The target is hydrogenase 3 maturation endopeptidase HyCI from a Thermoprotei archaeon: MERCMEDSCYRKGGIRTIDLAESIENSIELPLTIIGLGNELKGDDGVGVYIARKLRSLGHSSVIVAGISIENHVYRVLEFDPRTVILIDAIEAGLEPGSIVLGDVKNVVHEFVPITTHTIPLPLIIRIVERELGHSVKWLLLGIQVGSTTIGEPISEDVKESADIVIKILHGILKKLFSNS
The binder is a minibinder of 71 residues, which begins as: RKRIVLVFPLDGNGLPSEAELSSASEVQRAIFEAIDLRRPEQRVRVEANGRSYEVEARKSPRVLLLSIYEQ

This is the structural model for those sequences.
Amino acid sequence: MERCMEDSCYRKGGIRTIDLAESIENSIELPLTIIGLGNELKGDDGVGVYIARKLRSLGHSSVIVAGISIENHVYRVLEFDPRTVILIDAIEAGLEPGSIVLGDVKNVVHEFVPITTHTIPLPLIIRIVERELGHSVKWLLLGIQVGSTTIGEPISEDVKESADIVIKILHGILKKLFSNS
Amino acid sequence: RKRIVLVFPLDGNGLPSEAELSSASEVQRAIFEAIDLRRPEQRVRVEANGRSYEVEARKSPRVLLLSIYEQ
Repeated sequence: MERCMEDSCYRKGGIRTIDLAESIENSIELPLTIIGLGNELKGDDGVGVYIARKLRSLGHSSVIVAGISIENHVYRVLEFDPRTVILIDAIEAGLEPGSIVLGDVKNVVHEFVPITTHTIPLPLIIRIVERELGHSVKWLLLGIQVGSTTIGEPISEDVKESADIVIKILHGILKKLFSNS
Repeated sequence: RKRIVLVFPLDGNGLPSEAELSSASEVQRAIFEAIDLRRPEQRVRVEANGRSYEVEARKSPRVLLLSIYEQ
């Protein structure tokens, strides 16, 4: 069965959007909140914020631009009452720039270094959120392998290409979920 | 060459949990059918969704890493 009749079906070399989209869709429970992490001033370290800002500009109010300060946005997470949170962050995983890592955040941080995620007291934040919500939440990390994090540089081409693919996938997923509710 | 890396937790027997298997995508199911989960590292080619994938599977003590490349 071919799903290449829409903009969400990309047949270019590199990352296959169909595989990533299905992997994400099969991993989430609704409602979904997406949190963009990172530092826009440090090249590719801004990729999580870049993605989150673009998704918000496309009308998705369940997306949070947290930057380096996720703790300042806990009240927004509680208001959304999510069953799944996707953290989007730059990652150092020893891969080609623009490569994507996806998994439960606890497992990803055991193997690789999500740049902003690694600096926050995430186990404490998870405990606070789940206690206040009264239920468990699935915490996924979507990491994009950095090429350069030099202060003052824009996001590199390889990372931006992957970020734009992620934006299209997440936009499509968010539209689909909204339409079914 | 860019890749997608999927990170799966392993149980005490070195296998993905039933929850991970039940939520697997068509590509992931094809990969699990093609790999020998007892091997620490292997490279396979799978067909799924009418497409061909090169996949490197690597086990660490806690996770199975699936690196998926476009052919």

The site on the target combines three kinds of surface. A strand, G98 to G103, offers its backbone and a row of small and greasy side chains, with L95, E96 and P97 in the loop just before it. A helix contributes I15, R16, D19, L20, E22 and S23. Around these lie N107, H110, E111 and F112 on one side and the acidic pair D158 and E161 on another. The binder lays its first strand along the target's strand: its R3, V5 and V7 share backbone hydrogen bonds with the target's I100 and L102. Binder K2 sits just before that strand, S25 lies in a loop facing the target's helix, and V63 and L65 sit on a later strand near N107, E111 and F112. All the structures and binding outcomes described here come from computation; none has been measured at the bench.

Each design below changes the best design so far. Before reading an outcome, try to predict it from the chemistry.

The first design carries P9->N, near the end of the binder's first strand, where P9 rests against the target's N107. The mutation is expected to leave affinity for the target intact, so the starting design remains the best so far. N9 still rests against N107. Exchanging a compact ring for a small polar side chain probably matters little where the contact is this modest.

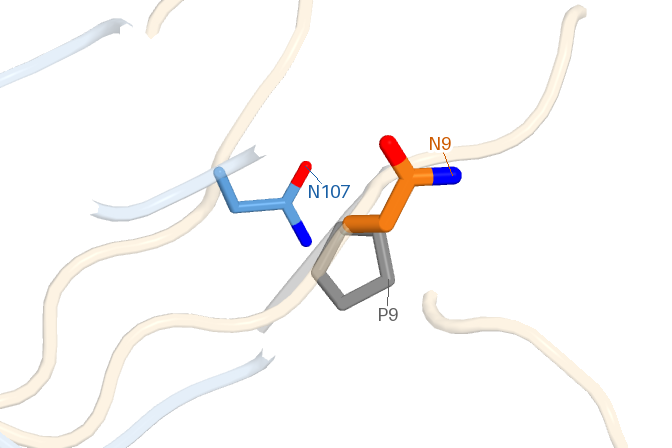
P9->N in the binder, with the old side chain gray, the new one orange and the target's N107 blue. These views use one predicted model apiece and draw its polar contacts as dashes; a bond that most other predictions lack is treated as absent in the text.

Next comes K2->P. Binder K2 forms salt bridges with the target's D158 and E161, hydrogen-bonds to the backbone of D158, and touches I15 and G98. Seemingly, this variant's predicted affinity is lower than that of the best design so far, and the mutation is dropped. P2 touches I100 and I165 and makes a backbone hydrogen bond to R16, but R3 loses its backbone hydrogen bond to S99. The likely reason is charge: proline cannot answer the two acidic residues.

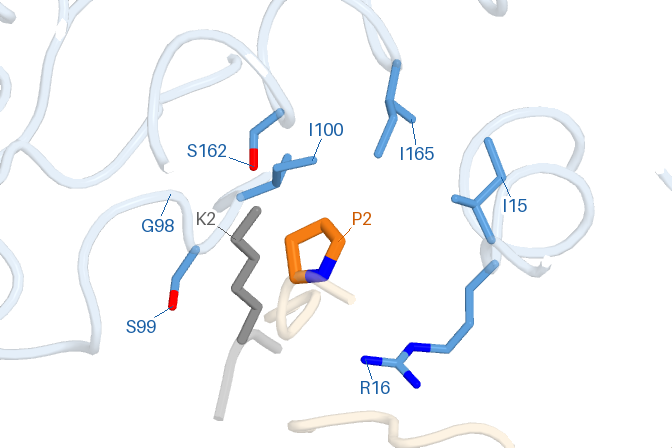
K2->P in the binder, beside the target's I15, R16, G98, S99, I100, S162 and I165.

The third design has S25->T, in the loop before the binder's second helix, where S25 touches the target's E22. With this mutation, the binder is predicted to hold the target more firmly, and T25 is carried forward. T25 still touches E22, while a backbone hydrogen bond from binder E26 to E22 disappears. The contacts do not explain the gain; threonine's extra methyl group may simply fit well here.

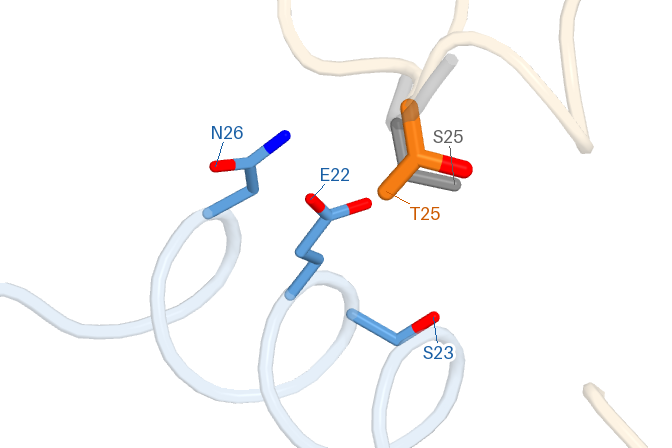
S25->T in the binder, facing the target's E22, S23 and N26.

With T25 in place, position 2 is changed again, this time by K2->I. K2 still has its salt bridges to D158 and E161 and its contact with G98. Predicted binding strength for the variant seems lower than for the best design so far, which stays unchanged. I2 gains greasy contact with I100 and I165 and also touches E161 and S162, while R3 again loses its backbone hydrogen bond to S99. Isoleucine is amply hydrophobic, so the missing positive charge is the more likely problem.

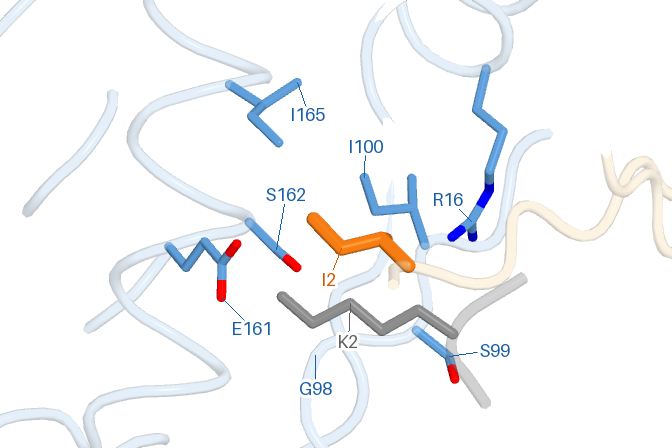
K2->I in the binder, beside the target's R16, G98, S99, I100, E161, S162 and I165.

The next design pairs K2->Y+P9->Q. K2 has the same acidic partners as before, and P9 touches N107. Together the mutations are expected to lower affinity for the target, and neither is kept. Y2 touches G98, S99 and I165 but has no salt bridge, whereas Q9 adds a hydrogen bond to N107. The pair cannot be separated strictly, but losing the lysine's charge is a plausible cause.

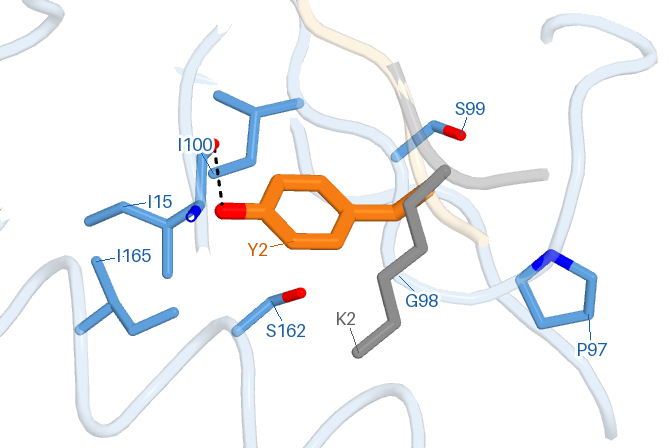
K2->Y in the binder, beside the target's I15, P97, G98, S99, I100, S162 and I165.

Now Q28->R+L65->Y. Q28, on the binder's second helix, hydrogen-bonds to the target's S23; L65, on a strand, packs against F112. Seemingly, the variant's predicted affinity is much lower than that of the best design so far, and both mutations are set aside. R28 keeps the bond to S23. Y65 stays on F112 and adds contact and a hydrogen bond to E111, yet nearby V7 loses N107 and V63 loses E111. Perhaps the bulkier, more polar tyrosine disturbs its neighbors, though the pairing leaves that uncertain.

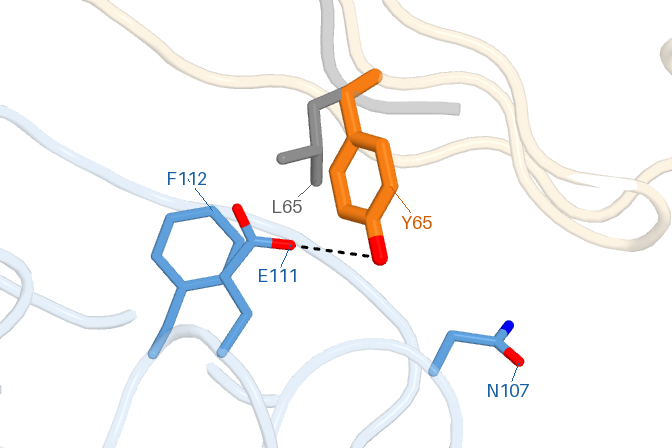
L65->Y in the binder, beside the target's N107, E111 and F112.

L6->V+L65->K comes next. L6, in the middle of the binder's first strand, packs on the target's L102, and L65 on F112. With both mutations, the binder is predicted to hold the target less firmly, and the best design so far stands. V6 makes only slight contact with L102, and K65 trades F112 for a salt bridge with E111. The new charge pair apparently does not repay the lost greasy contact, but the two positions share the blame.

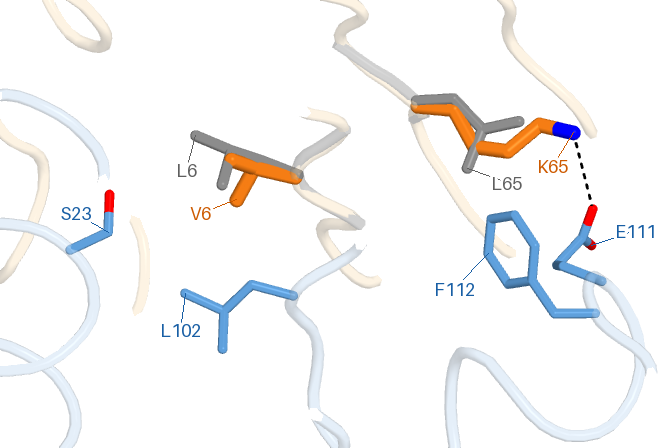
L6->V+L65->K in the binder, beside the target's S23, L102, E111 and F112.

L65->W tests position 65 alone, again replacing a leucine that packs on F112. Predicted binding strength seems lower than for the best design so far, so L65 stays. W65 touches E111 and hydrogen-bonds to it, but its contact with F112 is gone. Being large and hydrophobic is evidently not enough; the likely fault is a ring too bulky for leucine's place.

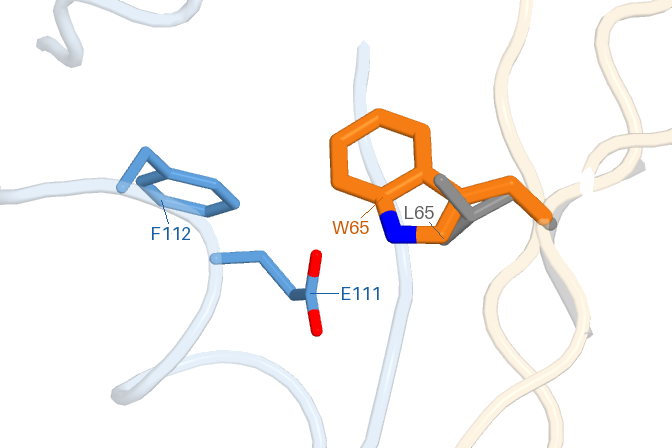
L65->W in the binder, beside the target's E111 and F112.

V5->W+I68->E follows. V5 packs on V101 while its backbone pairs with I100 and L102; I68, on the same strand as L65, has no steady target contact. The combination is expected to lower affinity for the target by a wide margin, and it is not adopted. W5 keeps the backbone pairing and touches L95 but loses V101, and E68 reaches T17. Meanwhile R3 loses its salt bridge with E96. A bulky tryptophan in valine's place may upset the strand's fit, though E68 could contribute.

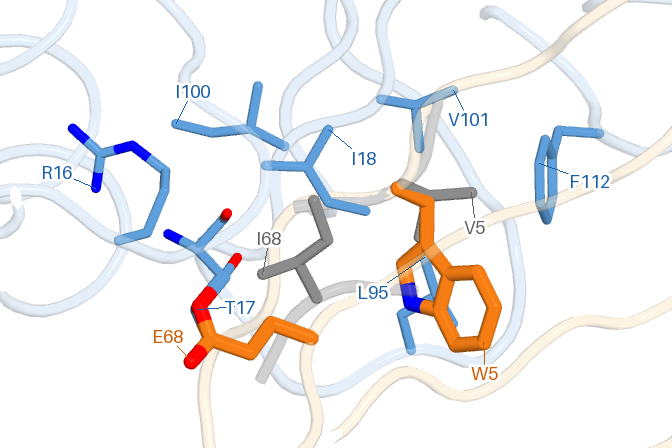
V5->W+I68->E in the binder, beside the target's R16, T17, I18, L95, I100, V101 and F112.

S23->K changes the end of the binder's first helix, where S23 makes a backbone hydrogen bond to the target's N26. Seemingly, the variant's predicted affinity is about the same as that of the best design so far, which is left as it was. K23 preserves that bond, as a backbone contact can when the side chain changes. Its positive charge comes near the target's K138, which offers no obvious benefit.

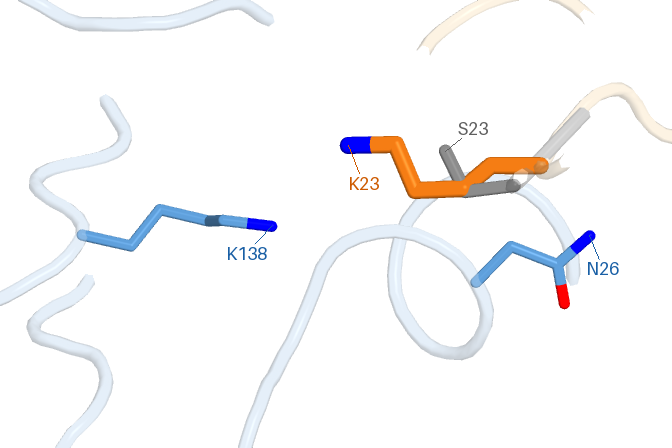
S23->K in the binder, beside the target's N26 and K138.

K2->E+L6->T alters two residues of known role: K2 bridges to D158 and E161, and L6 packs on L102. With both, the binder is predicted to hold the target far less firmly, and both mutations are discarded. The model finds no placement it can trust, so no new contacts can be read. Glutamate puts negative charge where the target is already acidic, and threonine is smaller and more polar than leucine; either could contribute.

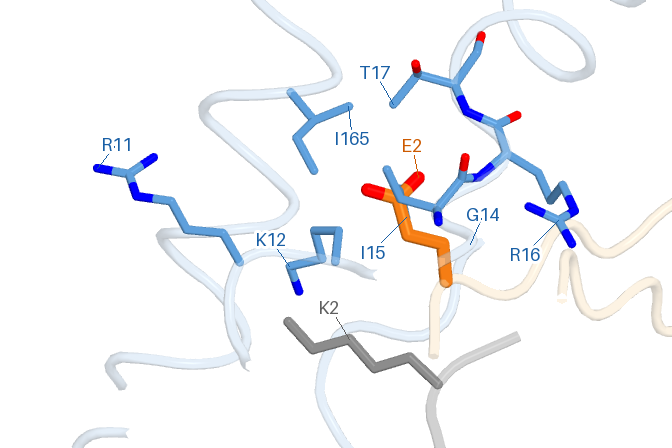
K2->E in the binder, laid onto the earlier design's pose, beside the target's R11, K12, G14, I15, R16, T17 and I165.

R51->H sits on the binder's third strand, where R51 lies close to the target's R16, like charge near like. Predicted binding strength seems about level with the best design so far, so R51 remains. H51 is no longer listed near R16 and has only faint contact with the target's E2. Removing a like-charge pair may help little when nothing solid takes its place.

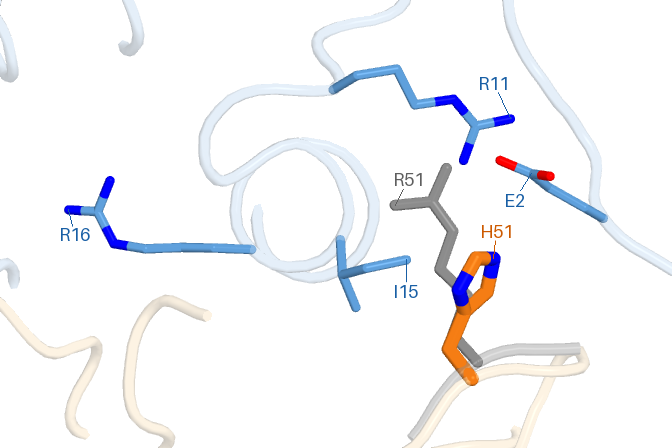
R51->H in the binder, beside the target's E2, R11, I15 and R16.

T25->H revisits the threonine carried forward earlier, which touches E22. The mutation is expected to lower affinity for the target, and T25 is kept. H25 still touches E22 and even adds a hydrogen bond to the target's S23, so the contacts alone do not account for the drop. Histidine's larger ring may fit this loop less well.

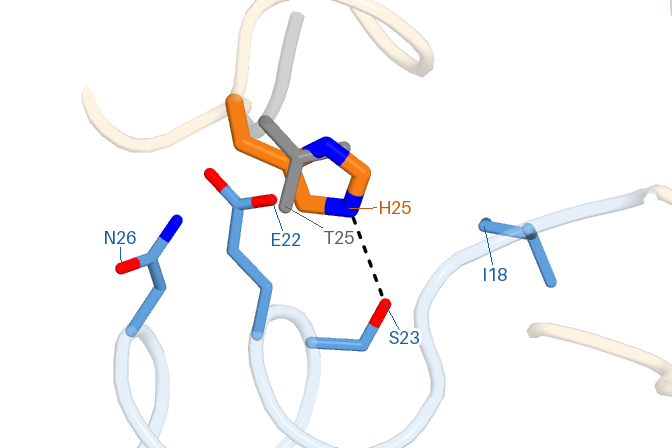
T25->H in the binder, beside the target's I18, E22, S23 and N26.

R3->S trims a long side chain that touches L95 and forms a salt bridge with E96, while its backbone bonds to S99 and I100. Seemingly, the variant's predicted affinity is about equal to that of the best design so far, and R3 stays. S3 gives up L95 and E96 but keeps both backbone partners. Here the backbone probably matters more than the charged side chain.

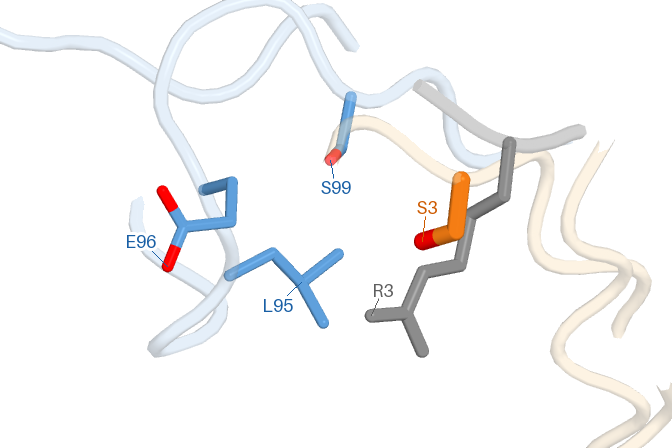
R3->S in the binder, beside the target's L95, E96 and S99.

L65->H+Q71->T joins the familiar leucine on F112 to Q71, the binder's last residue, which has no steady target contact. With both mutations, the binder is predicted to hold the target less firmly, and the best design so far is unchanged. H65 touches E111 and F112, and T71 gains a backbone hydrogen bond to R16, while K2 loses its salt bridge with D158. A polar ring may suit this greasy spot poorly, but the pair hides each mutation's share.

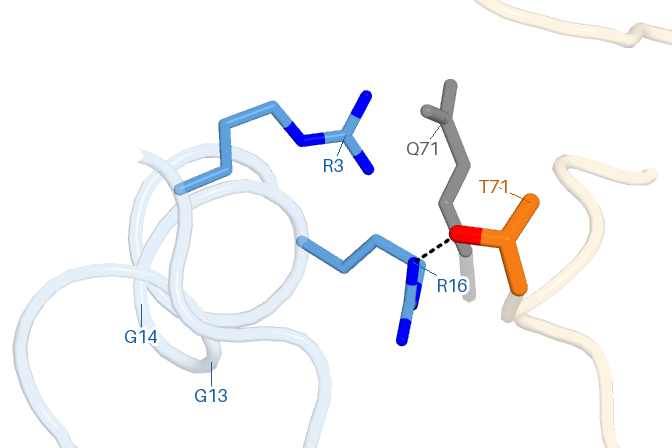
Q71->T in the binder, beside the target's R3, G13, G14 and R16.

V63->L lengthens a side chain that rests on N107 and E111. Predicted binding strength seems about level with the best design so far, so V63 remains. L63 touches the same two residues. One aliphatic side chain replaces another, and the extra length finds no new partner.

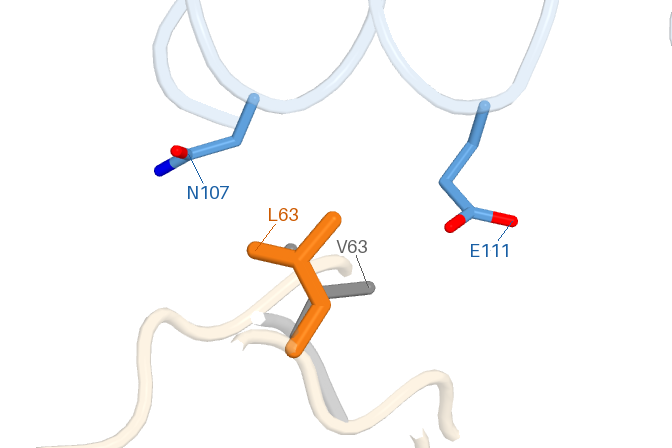
V63->L in the binder, beside the target's N107 and E111.

I4->L+R51->M changes two strands at once. I4 packs on the target's R16 and L20, and R51 again lies near R16. The pair is expected to raise affinity for the target, and both mutations are carried forward. L4 keeps its partners and adds D19 and I100; M51 packs on I15, leaving no like charge beside R16. Flexible, greasy side chains plausibly suit this patch, but nothing here shows how much each contributes.

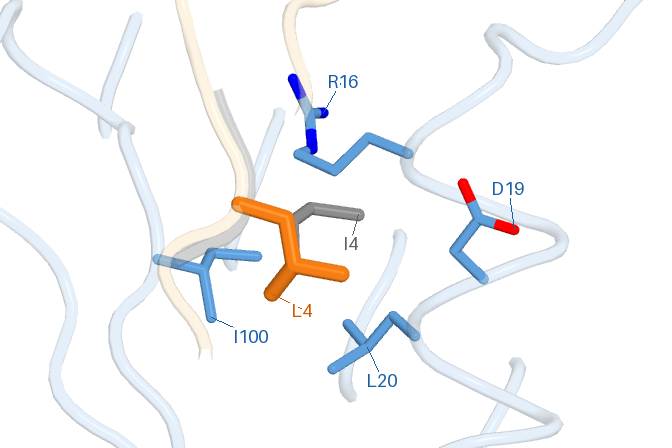
I4->L in the binder, beside the target's R16, D19, L20 and I100.

The overall best design therefore carries S25->T, I4->L and R51->M, and is predicted to bind better than the starting design: RKRLVLVFPLDGNGLPSEAELSSATEVQRAIFEAIDLRRPEQRVRVEANGMSYEVEARKSPRVLLLSIYEQ

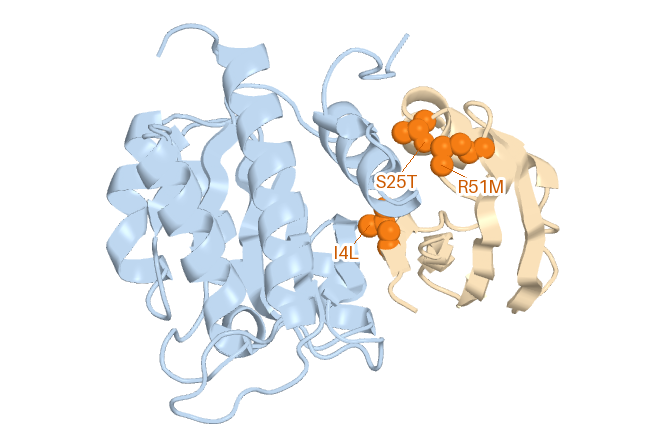
The whole final complex, with the target pale blue, the binder pale orange and the side chains that differ from the start shown as orange spheres.

What does this target want from a binder? The predictions favor a first strand that pairs its backbone with I100 and L102. Just before it, position 2 wants a lysine facing D158 and E161: proline and isoleucine alone fare worse, as do the designs that include tyrosine or glutamate there. Along the strand, keep aliphatic residues at 4, 5 and 6, with leucine at 4 supported only alongside M51. Position 3 tolerates the loss of its side chain.

At position 65, keep leucine against F112. Tryptophan alone is predicted to weaken binding, and tyrosine, lysine and histidine do no better in their combinations, even when they gain contact with E111. Position 63 accepts valine or leucine. At 25, a small threonine is favored over both serine and histidine. At 51, methionine is promising beside I15, though untested without L4, while histidine offers no clear change. Positions 9 and 23 are forgiving, at least toward asparagine and lysine respectively. Above all, avoid giving up the charge at 2 or the greasy contact at 65 for a new hydrogen bond elsewhere: in these predictions, added contacts often fail to repay what is lost.